# Side-chain changes in a minibinder against an IrrE-like domain

The target, an IrrE N-terminal-like domain-containing protein from Nitrospirota: MHRSRPIKITLADLEQLAQTLSIKVSYENLKTSRGGSCRVRETRRIIINKHLPNSEKINLLAKELGEFELAGLDIPEPVRKKIERESREKGREGNQ

The starting design, an 88-residue minibinder: NNYKENLKAASPIFTDKLLQQVKDIFESSKSKKEAKKKLEKFADKEAKSLSKKEKLDLYFFLAVLYRAVDEGIPFGKDYIEFKFDHSQ

The two are predicted to dock like this:
Amino acid sequence: MHRSRPIKITLADLEQLAQTLSIKVSYENLKTSRGGSCRVRETRRIIINKHLPNSEKINLLAKELGEFELAGLDIPEPVRKKIERESREKGREGNQ
Amino acid sequence: NNYKENLKAASPIFTDKLLQQVKDIFESSKSKKEAKKKLEKFADKEAKSLSKKEKLDLYFFLAVLYRAVDEGIPFGKDYIEFKFDHSQ
């Protein structure tokens, strides 16, 4: 298997992880909002503004997935690192 | 049924009046597509007097509502629980 360390993961990589976590990902017109997450009944959802550039969708989805327990999951390393980076940027200002 | 309490805790815009207006639009519409069109017009009108944060809350709520309804979870039924874990 080719194992380079690219910072360019795909939106599909993150969507697959969300599916493993039973998290529904949706793309909606949120005007100027980036998006967020919620819970409806027992189902967690991540809603992303469908008008964001693809790179911003990736960044937001990675950040939102970082709010979930990922320890012990078999996650491809590039995906895990992207999630960790986006989560640290939000919660650890100056820890870059 | 505590979905209204969850919404009110998430944002001050989710008054009983606003939630009733949303419910009325949804129930008076002949299709999900018509309801979405009417609700977008309603939201755009309401947004004119809202702060940036309040606009985010409103449009995010509508996006959640559209997805829940598309998945067969009726708006306003006792079993609908909207819980915003994060505000934007």

The site centred on the target's strands and a neighbouring loop. In the starting design, binder helix 4 laid Phe60, Ala63 and Val64 around target Ile47, while binder Leu56 and Tyr59 met the loop at target Ser33 and Lys31. Salt bridges joined binder Asp44 to target Lys31, binder Arg67 to target Glu28, and binder Glu71 to target Lys24 and Arg45.

All structures were computed, and each effect came from comparing modelled interfaces rather than from measurement. Each step was built on and judged against the current lead, meaning the best design up to that point.

## Step 1: Phe60Gln

Predicted binding under Phe60Gln was impaired. The binder's phenylalanine had covered target Gly35, Gly36, Ser37, Cys38 and Ile47, and the glutamine variant could not be placed reliably. Glycines leave backbone exposed for a nonpolar group to lie against, a role that a polar amide probably filled poorly.

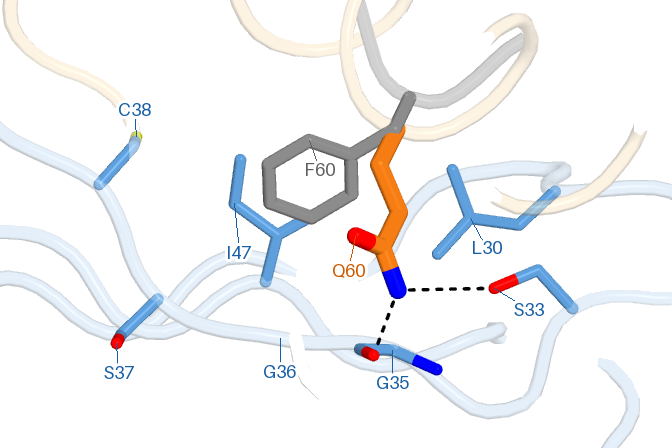
Phe60Gln beside target Gly35 to Cys38 and Ile47, with the old side chain gray, the new one orange and target residues blue. Each close-up shows one of several predicted models, with close polar atoms joined by dashes; the text follows the consensus of the predictions, so the two can differ.

## Step 2: Gln88Tyr

The computed outcome for Gln88Tyr, compared with the current lead, was a wash. The binder's terminal glutamine had only grazed target Gly35 to Ser37, whereas tyrosine rested against target Arg34. Chain ends are often mobile, which may explain why the new contact added little. The change was not kept.

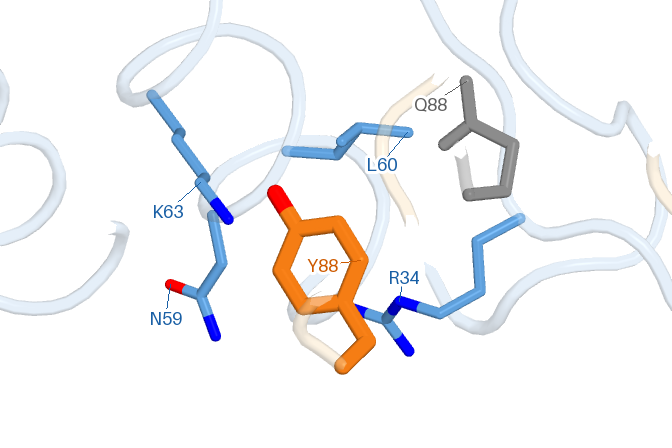
Gln88Tyr near target Arg34, Leu60 and Lys63, with the old binder overlaid on the new pose.

## Step 3: Val64Phe

With Val64Phe installed, the design was predicted to be an inferior binder. Valine had sat against target Cys38 and Ile47 from the middle of helix 4, and no dependable complex emerged with phenylalanine. Both side chains are hydrophobic, so the likely problem was too little room for the ring.

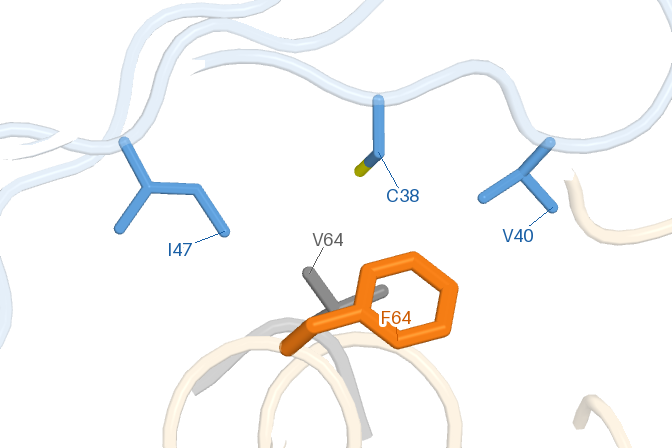
Val64Phe facing target Cys38, Val40 and Ile47.

## Step 4: Tyr59Arg + Arg67Glu + Glu71Leu

Tyr59Arg + Arg67Glu + Glu71Leu appeared to impair modelled binding, and the binder's placement became uncertain. In the old arrangement, these changes would have put arginine beside target Lys31, set glutamate against target Glu28, and removed the salt bridges to target Lys24 and Arg45. Mismatched charge was a plausible cause, though no single change could be blamed.

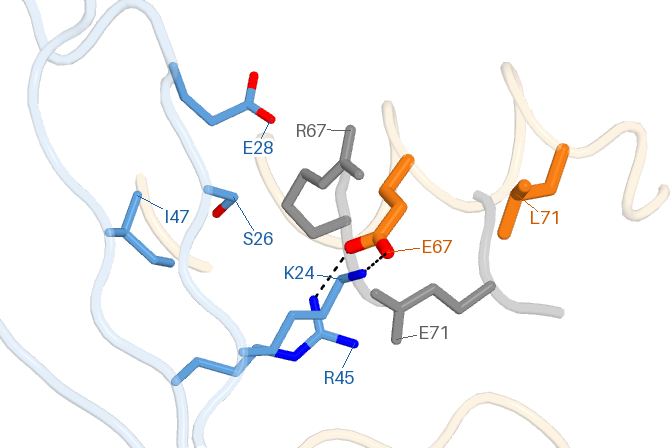
Arg67Glu + Glu71Leu near target Lys24, Glu28 and Arg45.

## Step 5: Arg67Tyr + Ile73Gln + Lys83Trp

With Arg67Tyr + Ile73Gln + Lys83Trp, the binder was expected to hold the target less avidly. Its Arg67 had paired with target Glu28, its loop residue Ile73 had leaned on target Arg41, and its strand residue Lys83 had brushed target Cys38 and Arg39. The variant gave no trustworthy arrangement, so new contacts could not explain the loss.

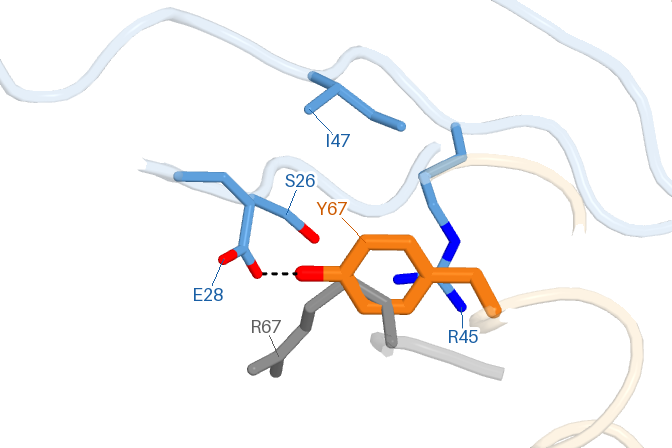
Arg67Tyr among target Ser26, Glu28, Arg45 and Ile47.

## Step 6: Leu56Asn + Phe60Leu + Val64Ile

Predicted binding under Leu56Asn + Phe60Leu + Val64Ile was preserved. Binder Asn56 stayed against target Ser33 and added a backbone hydrogen bond. Binder Leu60 covered less than the ring had, retaining target Gly36 and Ile47, and binder Ile64 kept valine's partners. Together with steps 1 and 3, this suggested that positions 60 and 64 tolerated nonpolar residues of roughly the original size. The starting design remained the current lead.

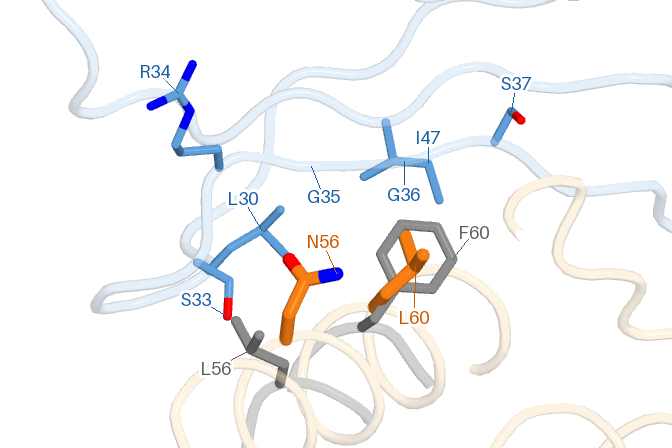
Leu56Asn + Phe60Leu beside target Ser33, Gly36 and Ile47.

## Step 7: Arg67Val

The computed outcome for Arg67Val was a gain, and the variant became the current lead. Arginine had touched target Ser26 and formed a salt bridge with target Glu28, whereas valine lay against target Arg45. Exposed salt bridges often contribute little because water competes for both charges. A compact, neutral residue may have better suited a spot so near a target arginine.

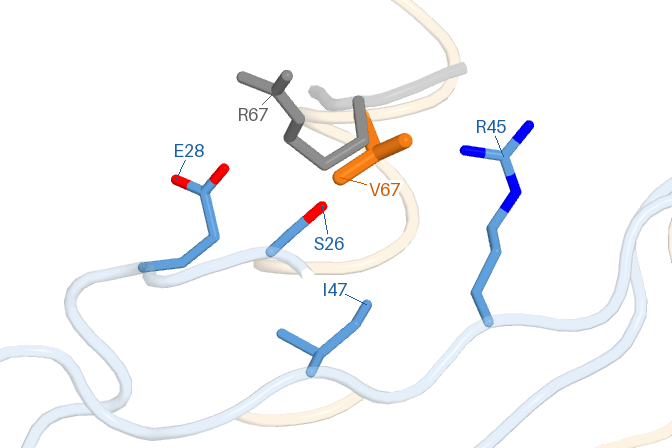
Arg67Val near target Ser26, Glu28 and Arg45.

## Step 8: Ala63Gly

With Ala63Gly installed, the design was predicted to be a far superior binder. In the current lead, alanine had pressed on target Glu28 and Leu30, while glycine only skimmed these and target Ile47. Glycine usually destabilises a helix, but losing the methyl group may have let helix 4 settle more comfortably onto the target. Ala63Gly was carried forward with Arg67Val.

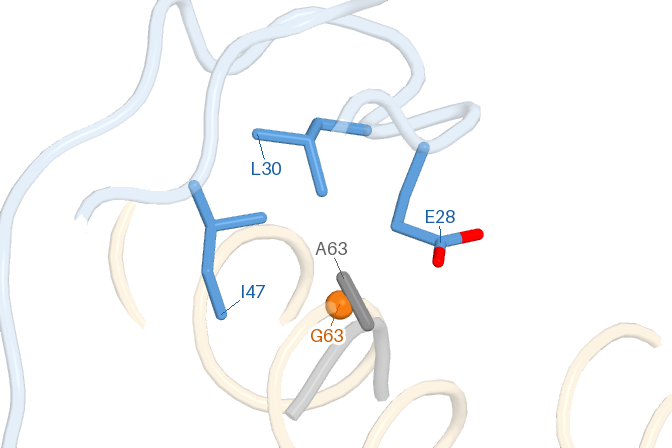
Ala63Gly opposite target Glu28, Leu30 and Ile47.

## Step 9: Leu56His + Tyr59Glu + Val67Phe

Leu56His + Tyr59Glu + Val67Phe appeared to impair modelled binding severely. Binder His56 kept leucine's partners, target Thr32 and Ser33. Binder Glu59 hydrogen-bonded to both but lacked tyrosine's contact with target Leu30, and binder Phe67 reached target Val40 as well as Arg45. Binder Glu71 also lost its salt bridge to target Lys24. The new polar bonds apparently failed to make up for the disturbed fit.

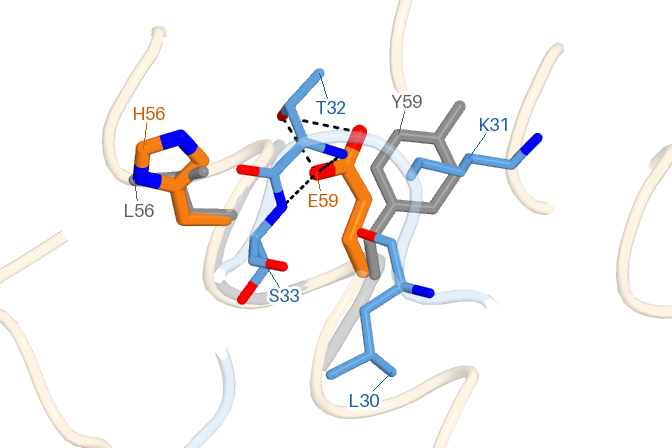
Leu56His + Tyr59Glu along target Leu30 to Ser33.

## Step 10: Tyr59Arg + Ile80Phe + Asp85Lys

With Tyr59Arg + Ile80Phe + Asp85Lys, weaker binding was predicted. Binder Tyr59 had rested on target Leu30 and Lys31, and arginine gave up the first while bringing positive charge close to the second. Binder positions 80 and 85 had lacked stable partners. Now the phenylalanine grazed target Arg39, and the lysine formed salt bridges with target Glu64 and Glu67. Repulsion at the target loop may have outweighed these additions, although it was not tested alone.

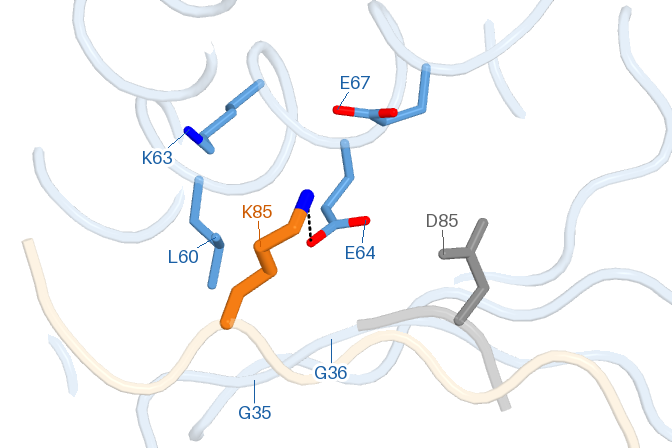
Asp85Lys near target Gly36, Glu64 and Glu67, with the old binder overlaid on the new pose.

## Step 11: Asp85Arg

Predicted binding under Asp85Arg was essentially unchanged, and the change was dropped. Unlike the aspartate in this binder loop, arginine formed salt bridges with target Glu64 and Glu67, while binder Phe60 slipped off target Cys38. Extra charge pairs at this edge seemed to offer little net benefit.

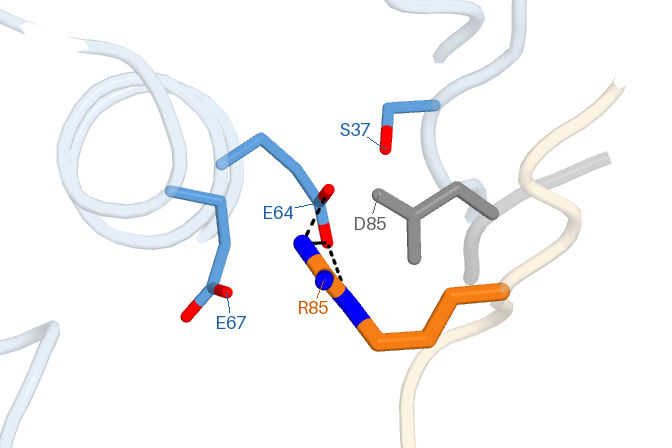
Asp85Arg near target Ser37, Glu64 and Glu67, with the old binder overlaid on the new pose.

## Step 12: Leu56His + Phe60Trp + Gly63Ile

The computed outcome for Leu56His + Phe60Trp + Gly63Ile was a large loss. Binder His56 hydrogen-bonded to target Ser33, and binder Trp60 kept phenylalanine's partners except target Cys38. Where glycine had scarcely made contact, isoleucine pressed on target Leu30 and Ile47. The binder shifted, and its Val64 left target Ile47. Added bulk at 60, 63 or both probably displaced the helix.

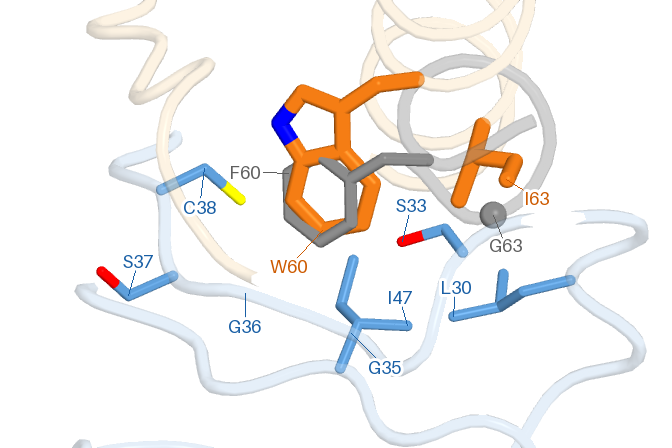
Phe60Trp + Gly63Ile against target Leu30, Gly35 to Cys38 and Ile47.

## Step 13: Glu40Gln + Gly63Arg + Tyr66Gln

With Glu40Gln + Gly63Arg + Tyr66Gln installed, the design was predicted to be a much poorer binder. Binder Arg63 reached target Leu30 and the backbone of target Asn29, but binder position 66 no longer met target Glu28. On binder helix 3, both position 40 and Asp44 lost their salt bridges to target Lys31. Crowding at 63 and the lost contacts could each have contributed.

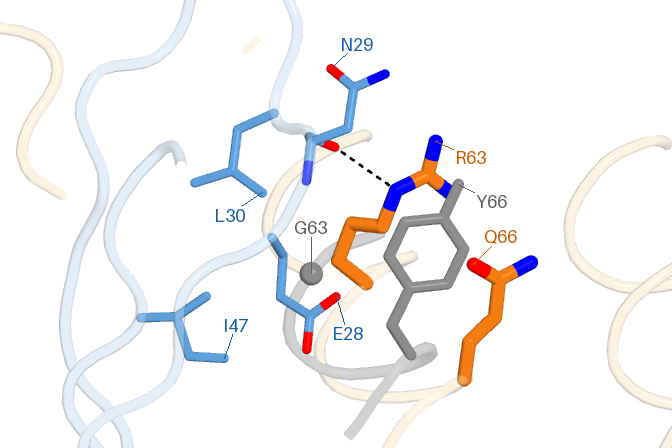
Gly63Arg + Tyr66Gln near target Glu28, Asn29 and Leu30.

## Step 14: Leu56Asp

Leu56Asp appeared to have no real effect on modelled binding and was not retained. Leucine had touched target Thr32 and Ser33, while aspartate stayed against the serine and hydrogen-bonded to it. As in step 6, this helix 4 position seemed able to accept a small polar residue, which suited its polar neighbours.

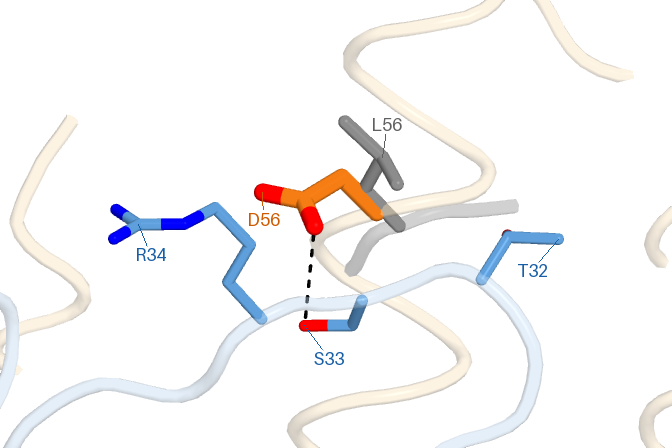
Leu56Asp beside target Thr32, Ser33 and Arg34.

## Step 15: Glu40Lys + Val67Gln + Lys77Glu

With Glu40Lys + Val67Gln + Lys77Glu, the binder was expected to bind far less avidly. At binder position 40, a salt bridge with target Lys31 became a meeting of like charges. Binder Gln67 left target Arg45 for Ser26 and Glu28, hydrogen-bonding to the latter, and binder position 77 stayed unengaged. New backbone bonds to target Arg39 and Arg41 did not compensate. The charge reversal and the loss of valine were both plausible causes.

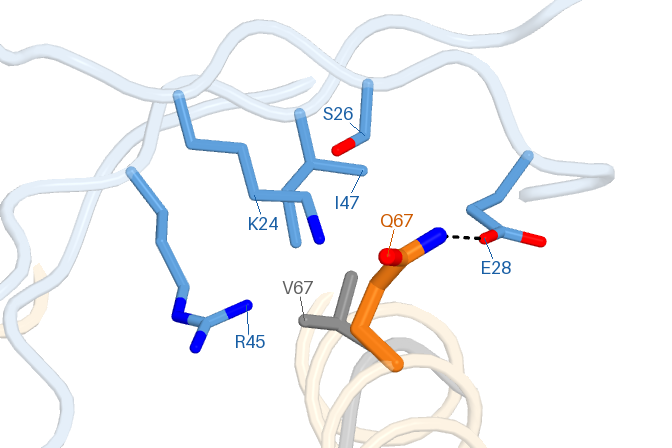
Val67Gln among target Ser26, Glu28 and Arg45.

## Step 16: Ala68Met + Phe82Met + Phe84Val

Predicted binding under Ala68Met + Phe82Met + Phe84Val was improved, and all three changes were kept. None of the old residues had made a lasting target contact. Now Met68 on binder helix 4 reached target Val40. On the binder's strand, Met82 lay against target Cys38 and Val84 brushed target Ser33, Gly35 and Gly36. Binder Asp85 gained a backbone hydrogen bond with target Gly35, while binder Phe60 lost target Cys38. The flexible methionines may have extended the nonpolar interface, but the gain could be assigned only to the trio.

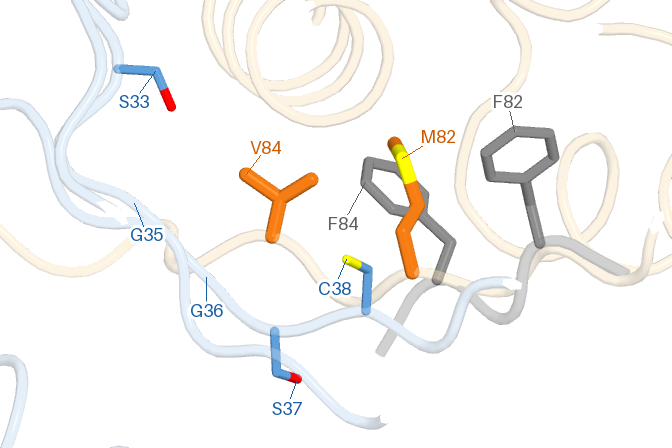
Phe82Met + Phe84Val along target Ser33 and Gly35 to Cys38, with the old binder overlaid on the new pose.

## The resulting design

The best design overall carried Ala63Gly + Arg67Val + Ala68Met + Phe82Met + Phe84Val. It was predicted to bind far better than the start, with a confidently modelled interface.

Its sequence: NNYKENLKAASPIFTDKLLQQVKDIFESSKSKKEAKKKLEKFADKEAKSLSKKEKLDLYFFLGVLYVMVDEGIPFGKDYIEMKVDHSQ

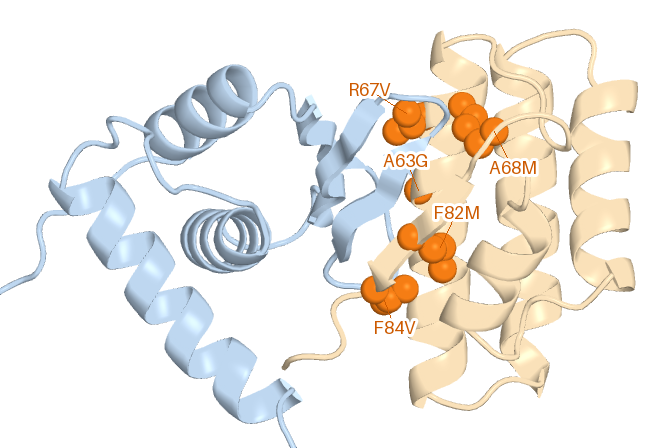
The whole complex, with the target pale blue, the binder pale orange and side chains that differ from the start as orange spheres.

## What this target wants from a binder

The predictions favored a close-fitting, largely nonpolar face on binder helix 4. Glycine at 63 and valine at 67 had the clearest support, since each helped when introduced alone. Position 60 suited phenylalanine and position 64 valine, with leucine and isoleucine respectively tolerated in combination. Tyr59 was never replaced without a loss, though always alongside other changes, whereas position 56 was permissive.

Around that face, the favored design set acids against target bases: binder Glu40 and Asp44 at target Lys31, and binder Glu71 at target Lys24 and Arg45. Binder residues 79, 81, 83 and 85 paired backbone to backbone with target Arg41, Arg39, Ser37 and Gly35. Methionines at 68 and 82 with valine at 84 were favored as a set.

The predictions argued against polar glutamine at 60 and an aromatic ring at 64. Combined changes also pointed away from bulk at 63 and positive charge near target Lys31. Added hydrogen bonds and salt bridges often brought no predicted gain, so the fit of the helix seemed the thing to protect first.